User: What surface of the target does this minibinder cover? The target is a bacterial ABC transporter ATP-binding protein/permease, possibly just one domain of it, and the binder has 75 residues.

Target: MANTRLNDVFSIDHEDKDKLIHLERLPENSIITFENVYFTYSSKYSNVLDNINLSLPLNKNIGIKGDSGVGKSTLAQLLAGFYVPDSGKICINEKNIENINRKDLRKLITYVPQESFIVSGSTKDNLVLGLESVPNEKEFDKVLKDTCLWSFINELPLGLDTYLEENRTNLSGGQKQRIALARVLLSESKVLLLDEATSALDSKTEMRIFDKLLTYSNKTLIMISHNLNLINKCDLIIDLDKK

Starting binder: DERFERLVEAIMRSAGKEPLMMAIIEEMDDDEVVRLFRRLQKEGDQDLLFFLLSGLRDENPERYRRVLKAFLARQ

Folding the sequences together gives this model.
Amino acid sequence: MANTRLNDVFSIDHEDKDKLIHLERLPENSIITFENVYFTYSSKYSNVLDNINLSLPLNKNIGIKGDSGVGKSTLAQLLAGFYVPDSGKICINEKNIENINRKDLRKLITYVPQESFIVSGSTKDNLVLGLESVPNEKEFDKVLKDTCLWSFINELPLGLDTYLEENRTNLSGGQKQRIALARVLLSESKVLLLDEATSALDSKTEMRIFDKLLTYSNKTLIMISHNLNLINKCDLIIDLDKK
Amino acid sequence: DERFERLVEAIMRSAGKEPLMMAIIEEMDDDEVVRLFRRLQKEGDQDLLFFLLSGLRDENPERYRRVLKAFLARQ
Repeated sequence: MANTRLNDVFSIDHEDKDKLIHLERLPENSIITFENVYFTYSSKYSNVLDNINLSLPLNKNIGIKGDSGVGKSTLAQLLAGFYVPDSGKICINEKNIENINRKDLRKLITYVPQESFIVSGSTKDNLVLGLESVPNEKEFDKVLKDTCLWSFINELPLGLDTYLEENRTNLSGGQKQRIALARVLLSESKVLLLDEATSALDSKTEMRIFDKLLTYSNKTLIMISHNLNLINKCDLIIDLDKK
Repeated sequence: DERFERLVEAIMRSAGKEPLMMAIIEEMDDDEVVRLFRRLQKEGDQDLLFFLLSGLRDENPERYRRVLKAFLARQ
């Protein structure tokens, strides 16, 4: 039962913590590799990832394309450390991410899913939720402008204090996506895994925001999208249909 | 508060195994869950914070609303 599992995990945590590798600072030329990676969510299904081999240099913005169902979201979730491959390994500079302290891994890499999570709370709460430190006003305003949220928020009845309800949201899918993008741009994370994170935006807004994202020299984008216009703006393009 | 720290570490190691993480959350009282969420916020772990909030909402919406309200209240 749950108590038995907790006792097992407690024992492992003490031992594993002492054995885990800490990622303190990564060189600019760091690389992530997938080495013969296999994965399925359930034994009921065939492998979602079947012998995946990839190199993802972290000094380049990377576009990942492929047909629906080829495993794009799964690849991102494995990289973010939410799942462990069934076989093979995923490494940062030849160090298996399974052996890296999970707090360090999560601070390095942030995953942005297609379906954005909005909590019941103020607009500001939604923008700063999960941030380690409060951003300065200049940084905050820049991100709001770069994600096309500035005018939208200023039109809200109470601006940043406007209450958002997740079940009775007055936000479009695109507005939710822009809030999620703003969160990760305000974060300390170096690598942003964008999983169809602009798919609910109109073409013009999507391109405007993406062009701004590419100017963030302190961030590396790994972007999953079916929009070839965005993918083709990346430094490196990976086609999962041909892997 | 050794128990709390062990529960936190257990959750950190159980990412991606939602039933296990939710079982751990079930062992925590509301104050401990709020402490956990504030720890994740302080550490900048947005991914895990939103993952746990989503899991709590799906499994226990009433507890989720209560915990979320307490979490968003100023310290």

Model: It covers hydrophobic patches and a polar stretch. Binder helices 1 and 2 lie over target Leu6, Val9 and Phe10, while helices 4 and 5 cover target Phe117, Val119 and Leu129. The junction of helices 3 and 4 meets target Lys103, Arg106 and the strand carrying Tyr111. None of these binders has been made or assayed, so all structures and binding effects are predictions.

User: With the starting binder as parent, what do Gly16→Tyr and Gln46→Ser do?

Model: Predicted affinity falls. In the parent, loop residue Gly16 makes a backbone hydrogen bond with target Phe82, and Gln46 in helix 4 bonds to the backbone of target Arg183. Tyrosine may strain the loop, or serine may be too short, but the variant has no reliable pose to check.

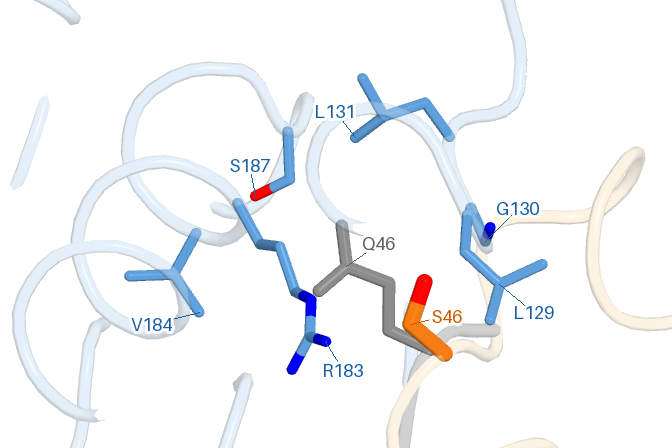
Gln46→Ser, overlaid on the parent's pose near target Gly130 and Arg183, with the old side chain gray, the new one orange and target residues blue. In every panel, a dashed line is a polar contact in that particular model; the text counts only contacts that most of the models share.

User: What about Glu43→Arg with Leu68→Phe?

Model: That is a predicted loss. Glu43 in helix 3 forms a salt bridge with target Lys103, and Leu68 in helix 5 rests against target Val119. Charge repulsion and crowding are both plausible, though the variant's placement is uncertain.

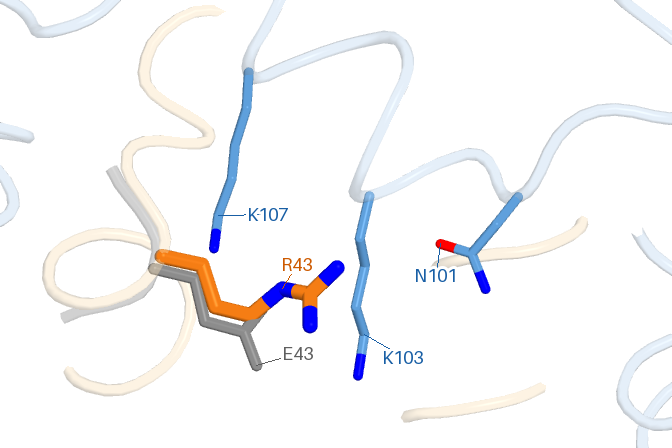
Glu43→Arg, overlaid on the parent's pose near target Lys103 and Lys107.

User: And Leu49→Ala with Ser54→Trp, both in helix 4?

Model: The pair lowers predicted affinity. The parent's Leu49 touches target Leu129, and its Ser54 touches target Phe117. Alanine may give up hydrophobic contact while tryptophan adds too much bulk, but no dependable pose emerges.

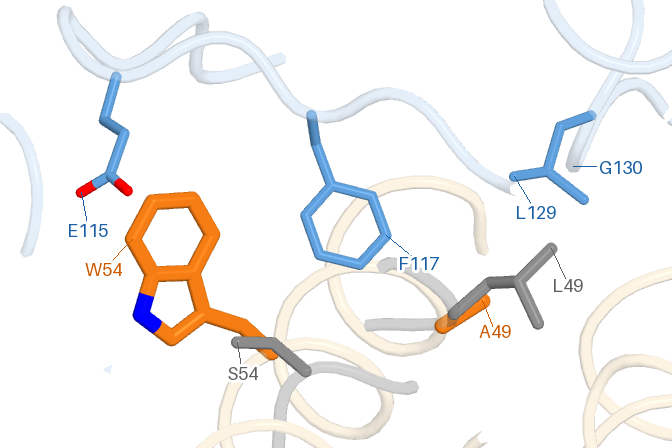
Leu49→Ala and Ser54→Trp beside target Phe117 and Leu129.

User: What does Lys17→His do alone?

Model: Predicted affinity is about the same. Neither side chain at this binder loop position keeps a steady hold on the target, which probably explains the tolerance. Elsewhere, binder Leu49 loses touch with target Leu129.

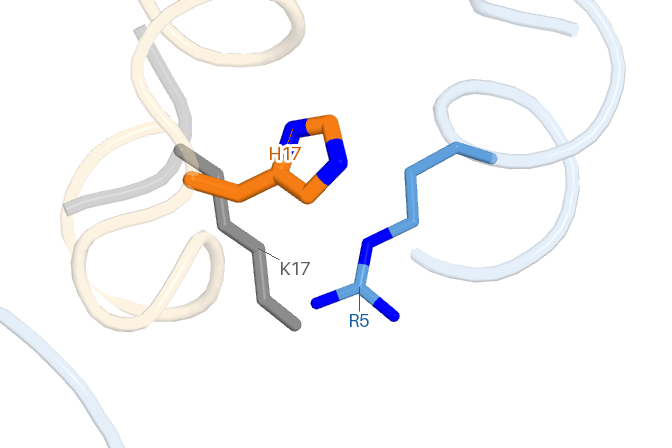
Lys17→His near target Arg5.

User: How does Asp47→Gly with Ser54→Gln fare?

Model: There is no clear predicted change. Asp47 in helix 4 contacts target Phe82, Thr110 and Tyr111 and bonds to the Tyr111 backbone, whereas glycine only grazes Phe82. Gln54 keeps serine's contact with target Phe117. Aspartate's contacts may barely repay the cost of taking its charge out of water.

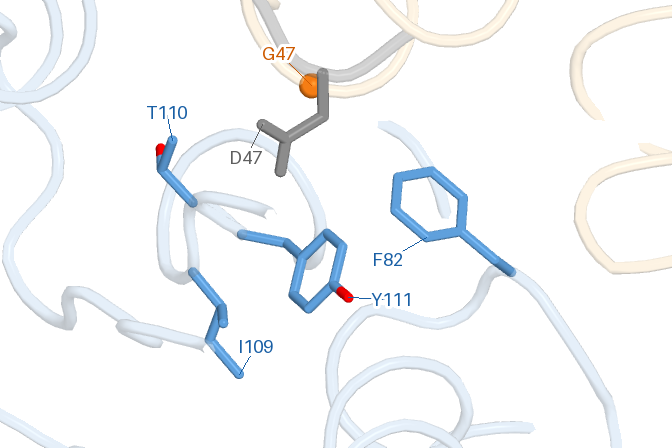
Asp47→Gly beside target Phe82, Thr110 and Tyr111.

User: What happens with Leu68→Ala?

Model: It brings a predicted loss, and the binder can no longer be placed reliably. Since this mutation stands alone, it suggests that leucine's size and shape matter, either for covering target Val119 or for supporting helix 5.

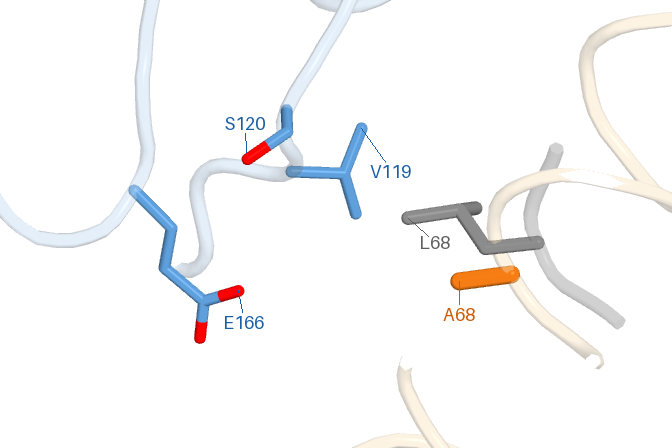
Leu68→Ala near target Val119 and Ser120.

User: And Arg13→Trp with Gln46→Leu?

Model: Predicted affinity falls. Arg13 in helix 1 lies against target Asp13, a polar neighbor that may suit tryptophan poorly. Leucine also cannot make Gln46's side-chain bond to target Arg183. With the pose unresolved, either mutation could be responsible.

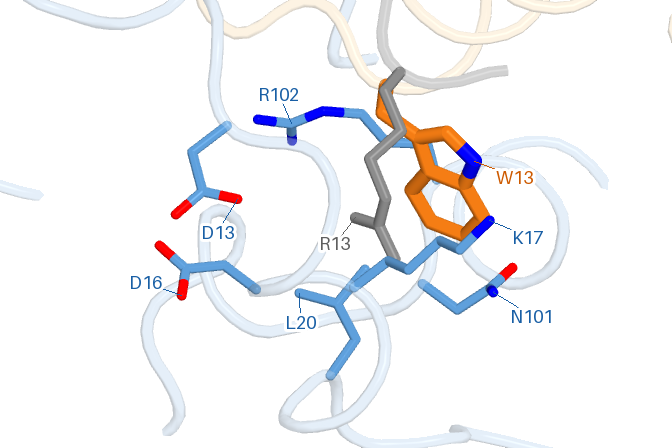
Arg13→Trp near target Asp13, Asp16 and Arg102.

User: What about Gln41→Glu with Asp45→Val?

Model: Predicted affinity holds level. Glu41 in helix 3 stays against target Gly130 and adds a hydrogen bond to its backbone. Loop residue Val45 still touches target Arg106 but gives up aspartate's salt bridge, and binder Ala10, Leu49 and Phe51 lose contacts. These effects may offset each other.

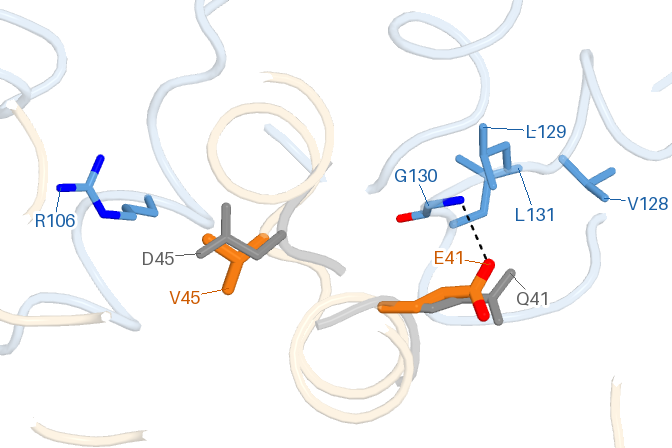
Gln41→Glu and Asp45→Val with target Gly130 and Arg106.

User: How about Ala10→Asn with Arg57→Val?

Model: The result is a predicted loss. Binder Ala10 in helix 1 sits on target Phe10, and Arg57 in helix 4 lies along target Phe117. Asparagine may be too polar and valine too short for those rings, although there is no trustworthy pose to show it.

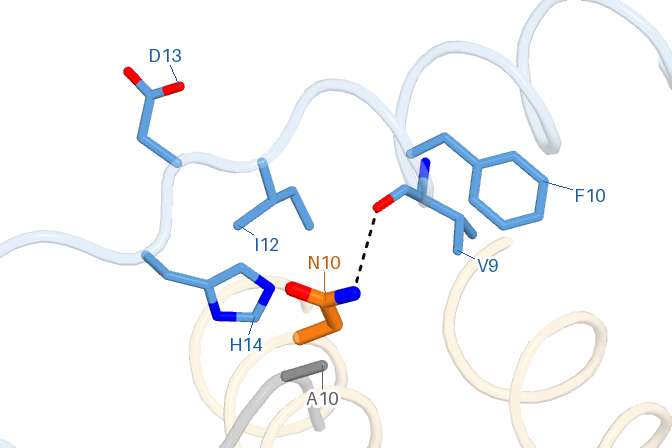
Ala10→Asn beside target Val9, Phe10 and Asp13.

User: What does Phe50→Gln do?

Model: It leaves predicted affinity roughly unchanged. Phe50 in helix 4 contacts target Phe117, Leu129 and Arg183. Glutamine keeps the Phe117 contact and hydrogen-bonds to Arg183, perhaps compensating as both it and binder Phe71 lose Leu129.

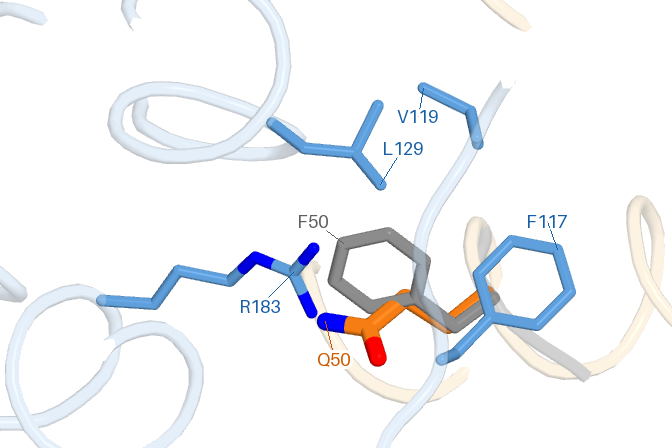
Phe50→Gln among target Phe117, Leu129 and Arg183.

User: And Glu43→Arg paired with Asp47→Glu?

Model: Predicted affinity falls, and the pose is uncertain. Arginine cannot keep the salt bridge to target Lys103, and glutamate extends the acidic side chain beside target Tyr111. Arg43 again accompanies a predicted loss, which casts suspicion on the charge reversal without isolating it.

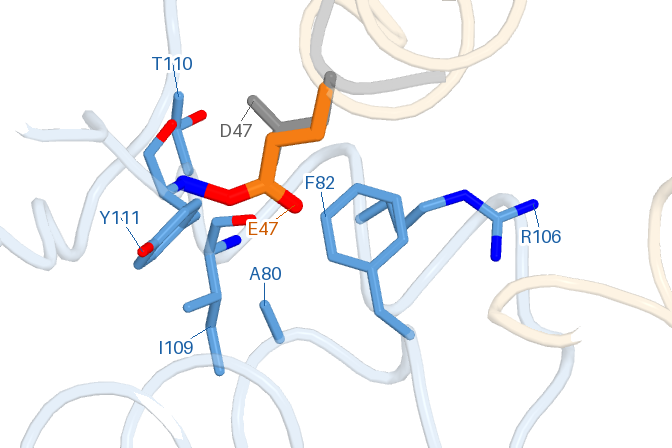
Asp47→Glu near target Arg106, Ile109 and Tyr111.

User: What about Arg6→Gln in helix 1?

Model: Little changes in predicted affinity. Either side chain rests on target Phe10, so the charge seems dispensable. Binder Glu9 picks up target Lys17, while binder Leu49 lets go of target Leu129.

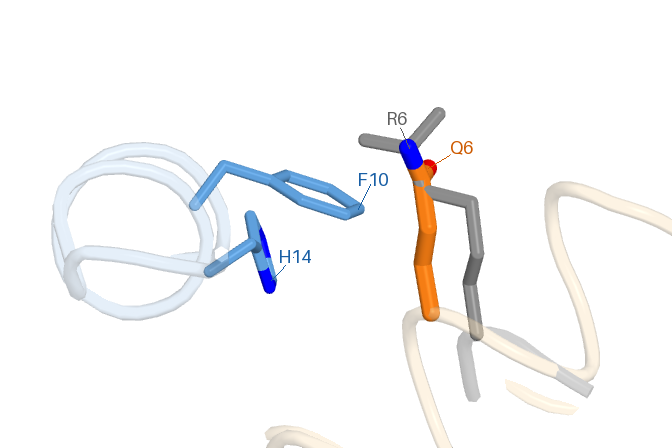
Arg6→Gln beside target Phe10 and His14.

User: What does Asp47→Gly do by itself?

Model: Predicted affinity stays about level, though this variant's pose is unreliable. Glycine has no side chain to bond with target Tyr111, again suggesting that aspartate contributes little overall.

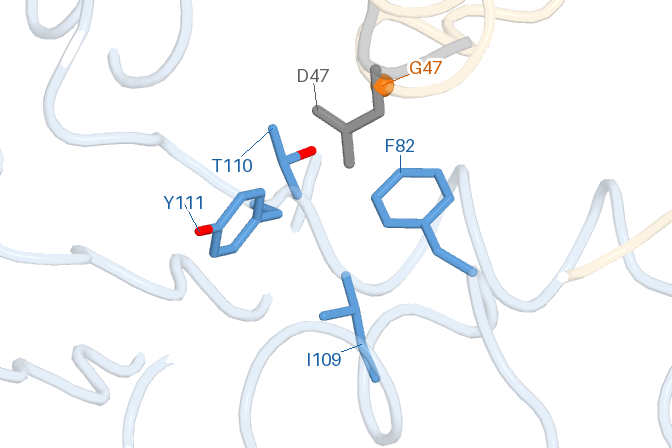
Asp47→Gly near target Ile109, Thr110 and Tyr111.

User: How does Ala15→Ser with Leu72→Phe fare?

Model: Predicted affinity is essentially unchanged, so the starting binder remains the parent. Its loop residue Ala15 only brushes the target, whereas serine bonds to the backbone of target Gly81 and rests on Phe82. Phe72 in helix 5 keeps leucine's contact with target Asp125 and adds Val119, and binder Gln41 bonds to the backbone of target Gly130. The added contacts do not explain the flat result.

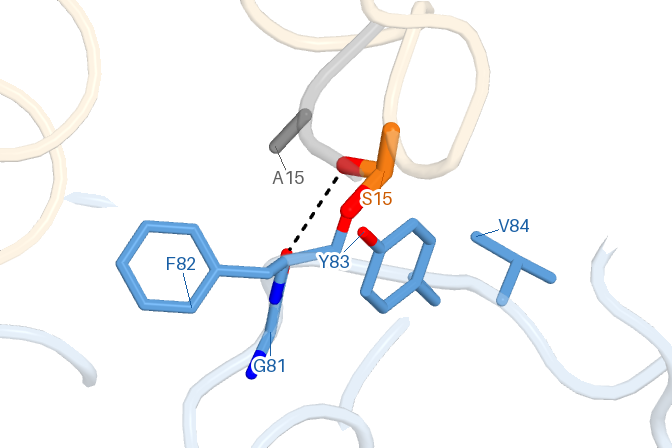
Ala15→Ser beside target Gly81 and Phe82, with the parent overlaid on the variant's pose.

User: And Asp47→Gln?

Model: That gives a large predicted gain, and the variant becomes the parent. Where aspartate bonds only to the backbone of target Tyr111, glutamine bonds to the backbones of Arg106, Ile109 and Tyr111, still touching Thr110. Its neutral amide both donates and accepts hydrogen bonds, which probably suits this exposed backbone better than a carboxylate does. Binder Met12 and Ala15 also gain contacts with target Arg106, and binder Glu43 with target Lys107, while binder Tyr64 loses its bond to target Glu166.

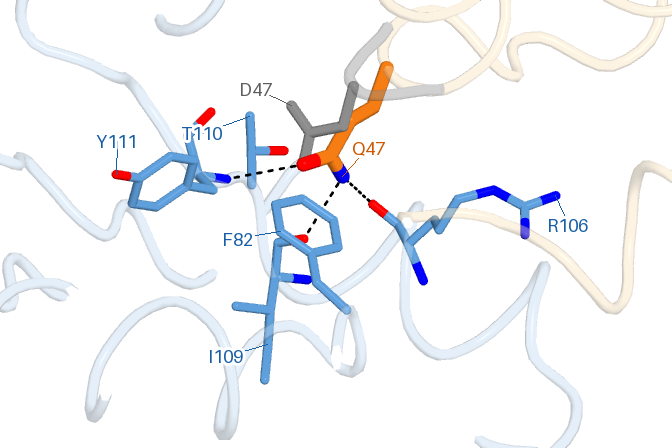
Asp47→Gln beside target Arg106, Ile109, Thr110 and Tyr111.

User: What do Met12→Asp and Lys17→His do on this parent?

Model: Predicted affinity rises, and both mutations carry forward. Met12 in helix 1 bonds to target Arg106 through its own backbone, while aspartate forms a salt bridge with it. Binder His17 rests on target Tyr83, where lysine has no steady partner. Binder Arg13 gains contact with target Ile12 but also nears the like charge of target Arg102. The salt bridge is a plausible cause, since Lys17→His alone is neutral in the starting binder, but histidine's new contact may contribute here.

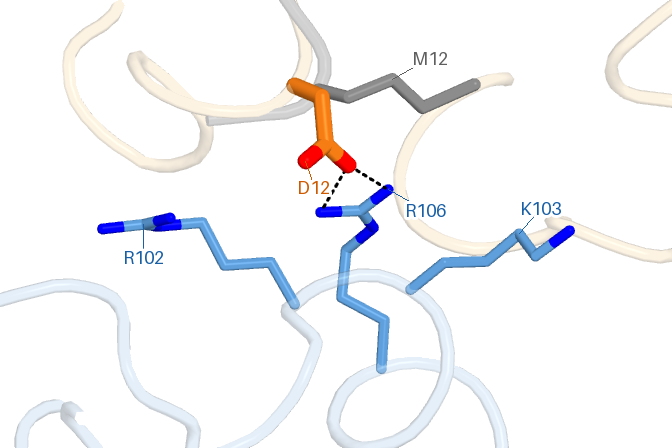
Met12→Asp near target Arg102, Lys103 and Arg106.

User: What about Leu53→Tyr with Tyr64→Ala?

Model: This is a predicted loss, so the parent stays. Tyr53 in helix 4 keeps leucine's contact with target Phe117, adds Val119 and bonds to Glu166. In helix 5, however, Tyr64 lies against target Phe117 and bonds to Ser120, and alanine keeps neither. Binder Gln41 also loses its bonds to the backbone of target Gly130 and Leu131. Removing the ring at 64 may outweigh adding one at 53, though neither mutation is isolated.

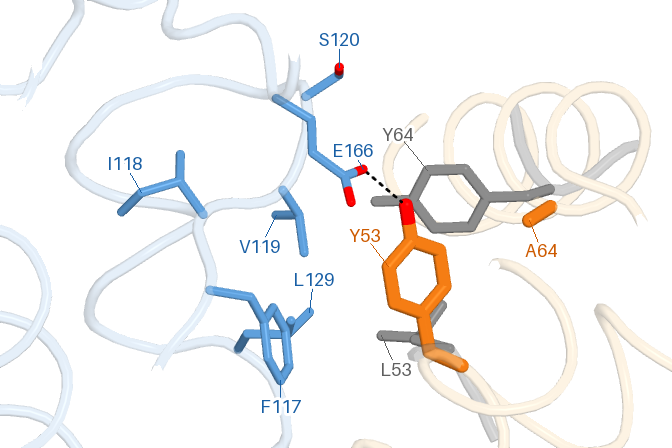
Leu53→Tyr and Tyr64→Ala near target Phe117, Val119, Ser120 and Glu166.

User: And Phe50→Ile with Ser54→Gln?

Model: The pair yields a predicted gain and becomes the parent. Isoleucine keeps phenylalanine's contacts with target Phe117, Leu129 and Arg183 but drops Val119, and Gln54 touches Phe117 as serine does. New hydrogen bonds link binder Glu9 to target His14, and binder Gln41 and Gln46 to the backbones of target Val128 and Arg183 respectively. Binder Arg13 no longer sits close to target Arg102. The local contacts do not explain the gain, but the pair may let the binder settle more favorably.

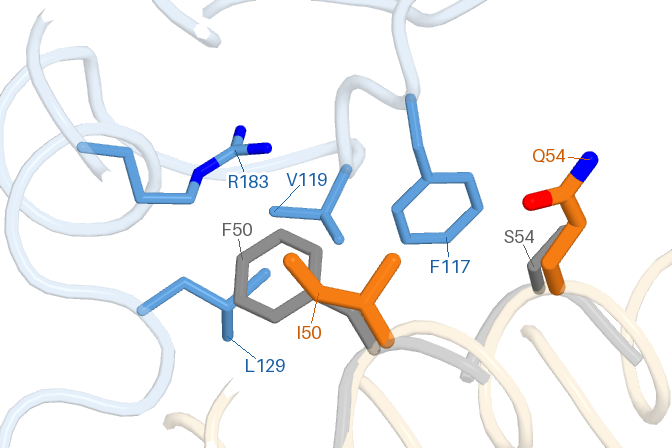
Phe50→Ile and Ser54→Gln among target Phe117, Val119, Leu129 and Arg183.

User: Which design is best overall?

Model: That last variant, with a large predicted gain over the start and a confidently modelled interface. It carries Met12→Asp, Lys17→His, Asp47→Gln, Phe50→Ile and Ser54→Gln.

Final binder: DERFERLVEAIDRSAGHEPLMMAIIEEMDDDEVVRLFRRLQKEGDQQLLIFLLQGLRDENPERYRRVLKAFLARQ

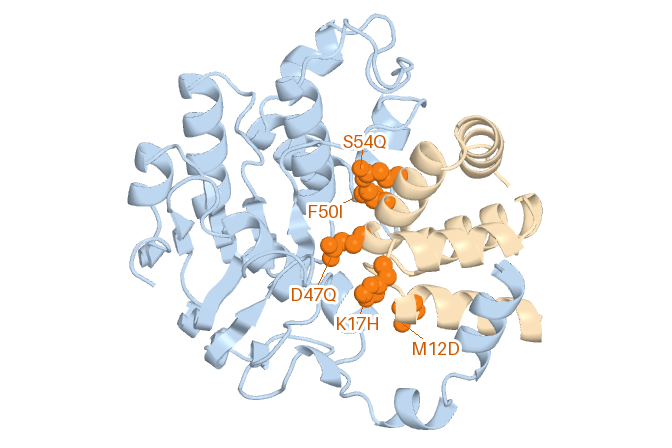
The final complex, with the target pale blue, the binder pale orange and the side chains that differ from the start as orange spheres.

User: What does this target want from a binder?

Model: The predictions most clearly favor glutamine at binder position 47, bonding to the backbone of target Arg106, Ile109 and Tyr111. Binder Gln41 and Gln46 offer similar amides to the backbone around target Leu129 and Arg183. Acidic residues at binder 12, 43 and 45 complement target Lys103 and Arg106, though the charge at 45 appears replaceable.

Over target Phe117, Val119 and Leu129, the favored design places binder Leu49, Ile50, Leu53 and Leu68, the rings of Tyr64 and Phe71, and the long polar chains of Gln54 and Arg57. Binder Leu7, Leu20 and Ile24 cover target Leu6, Val9 and Phe10.

The predictions argue against shrinking binder Leu68 to alanine. On the weaker evidence of paired mutations, they also discourage a positive charge at 43, replacing Gln46, removing the Tyr64 ring, and adding bulky aromatics at 13, 16 or 54.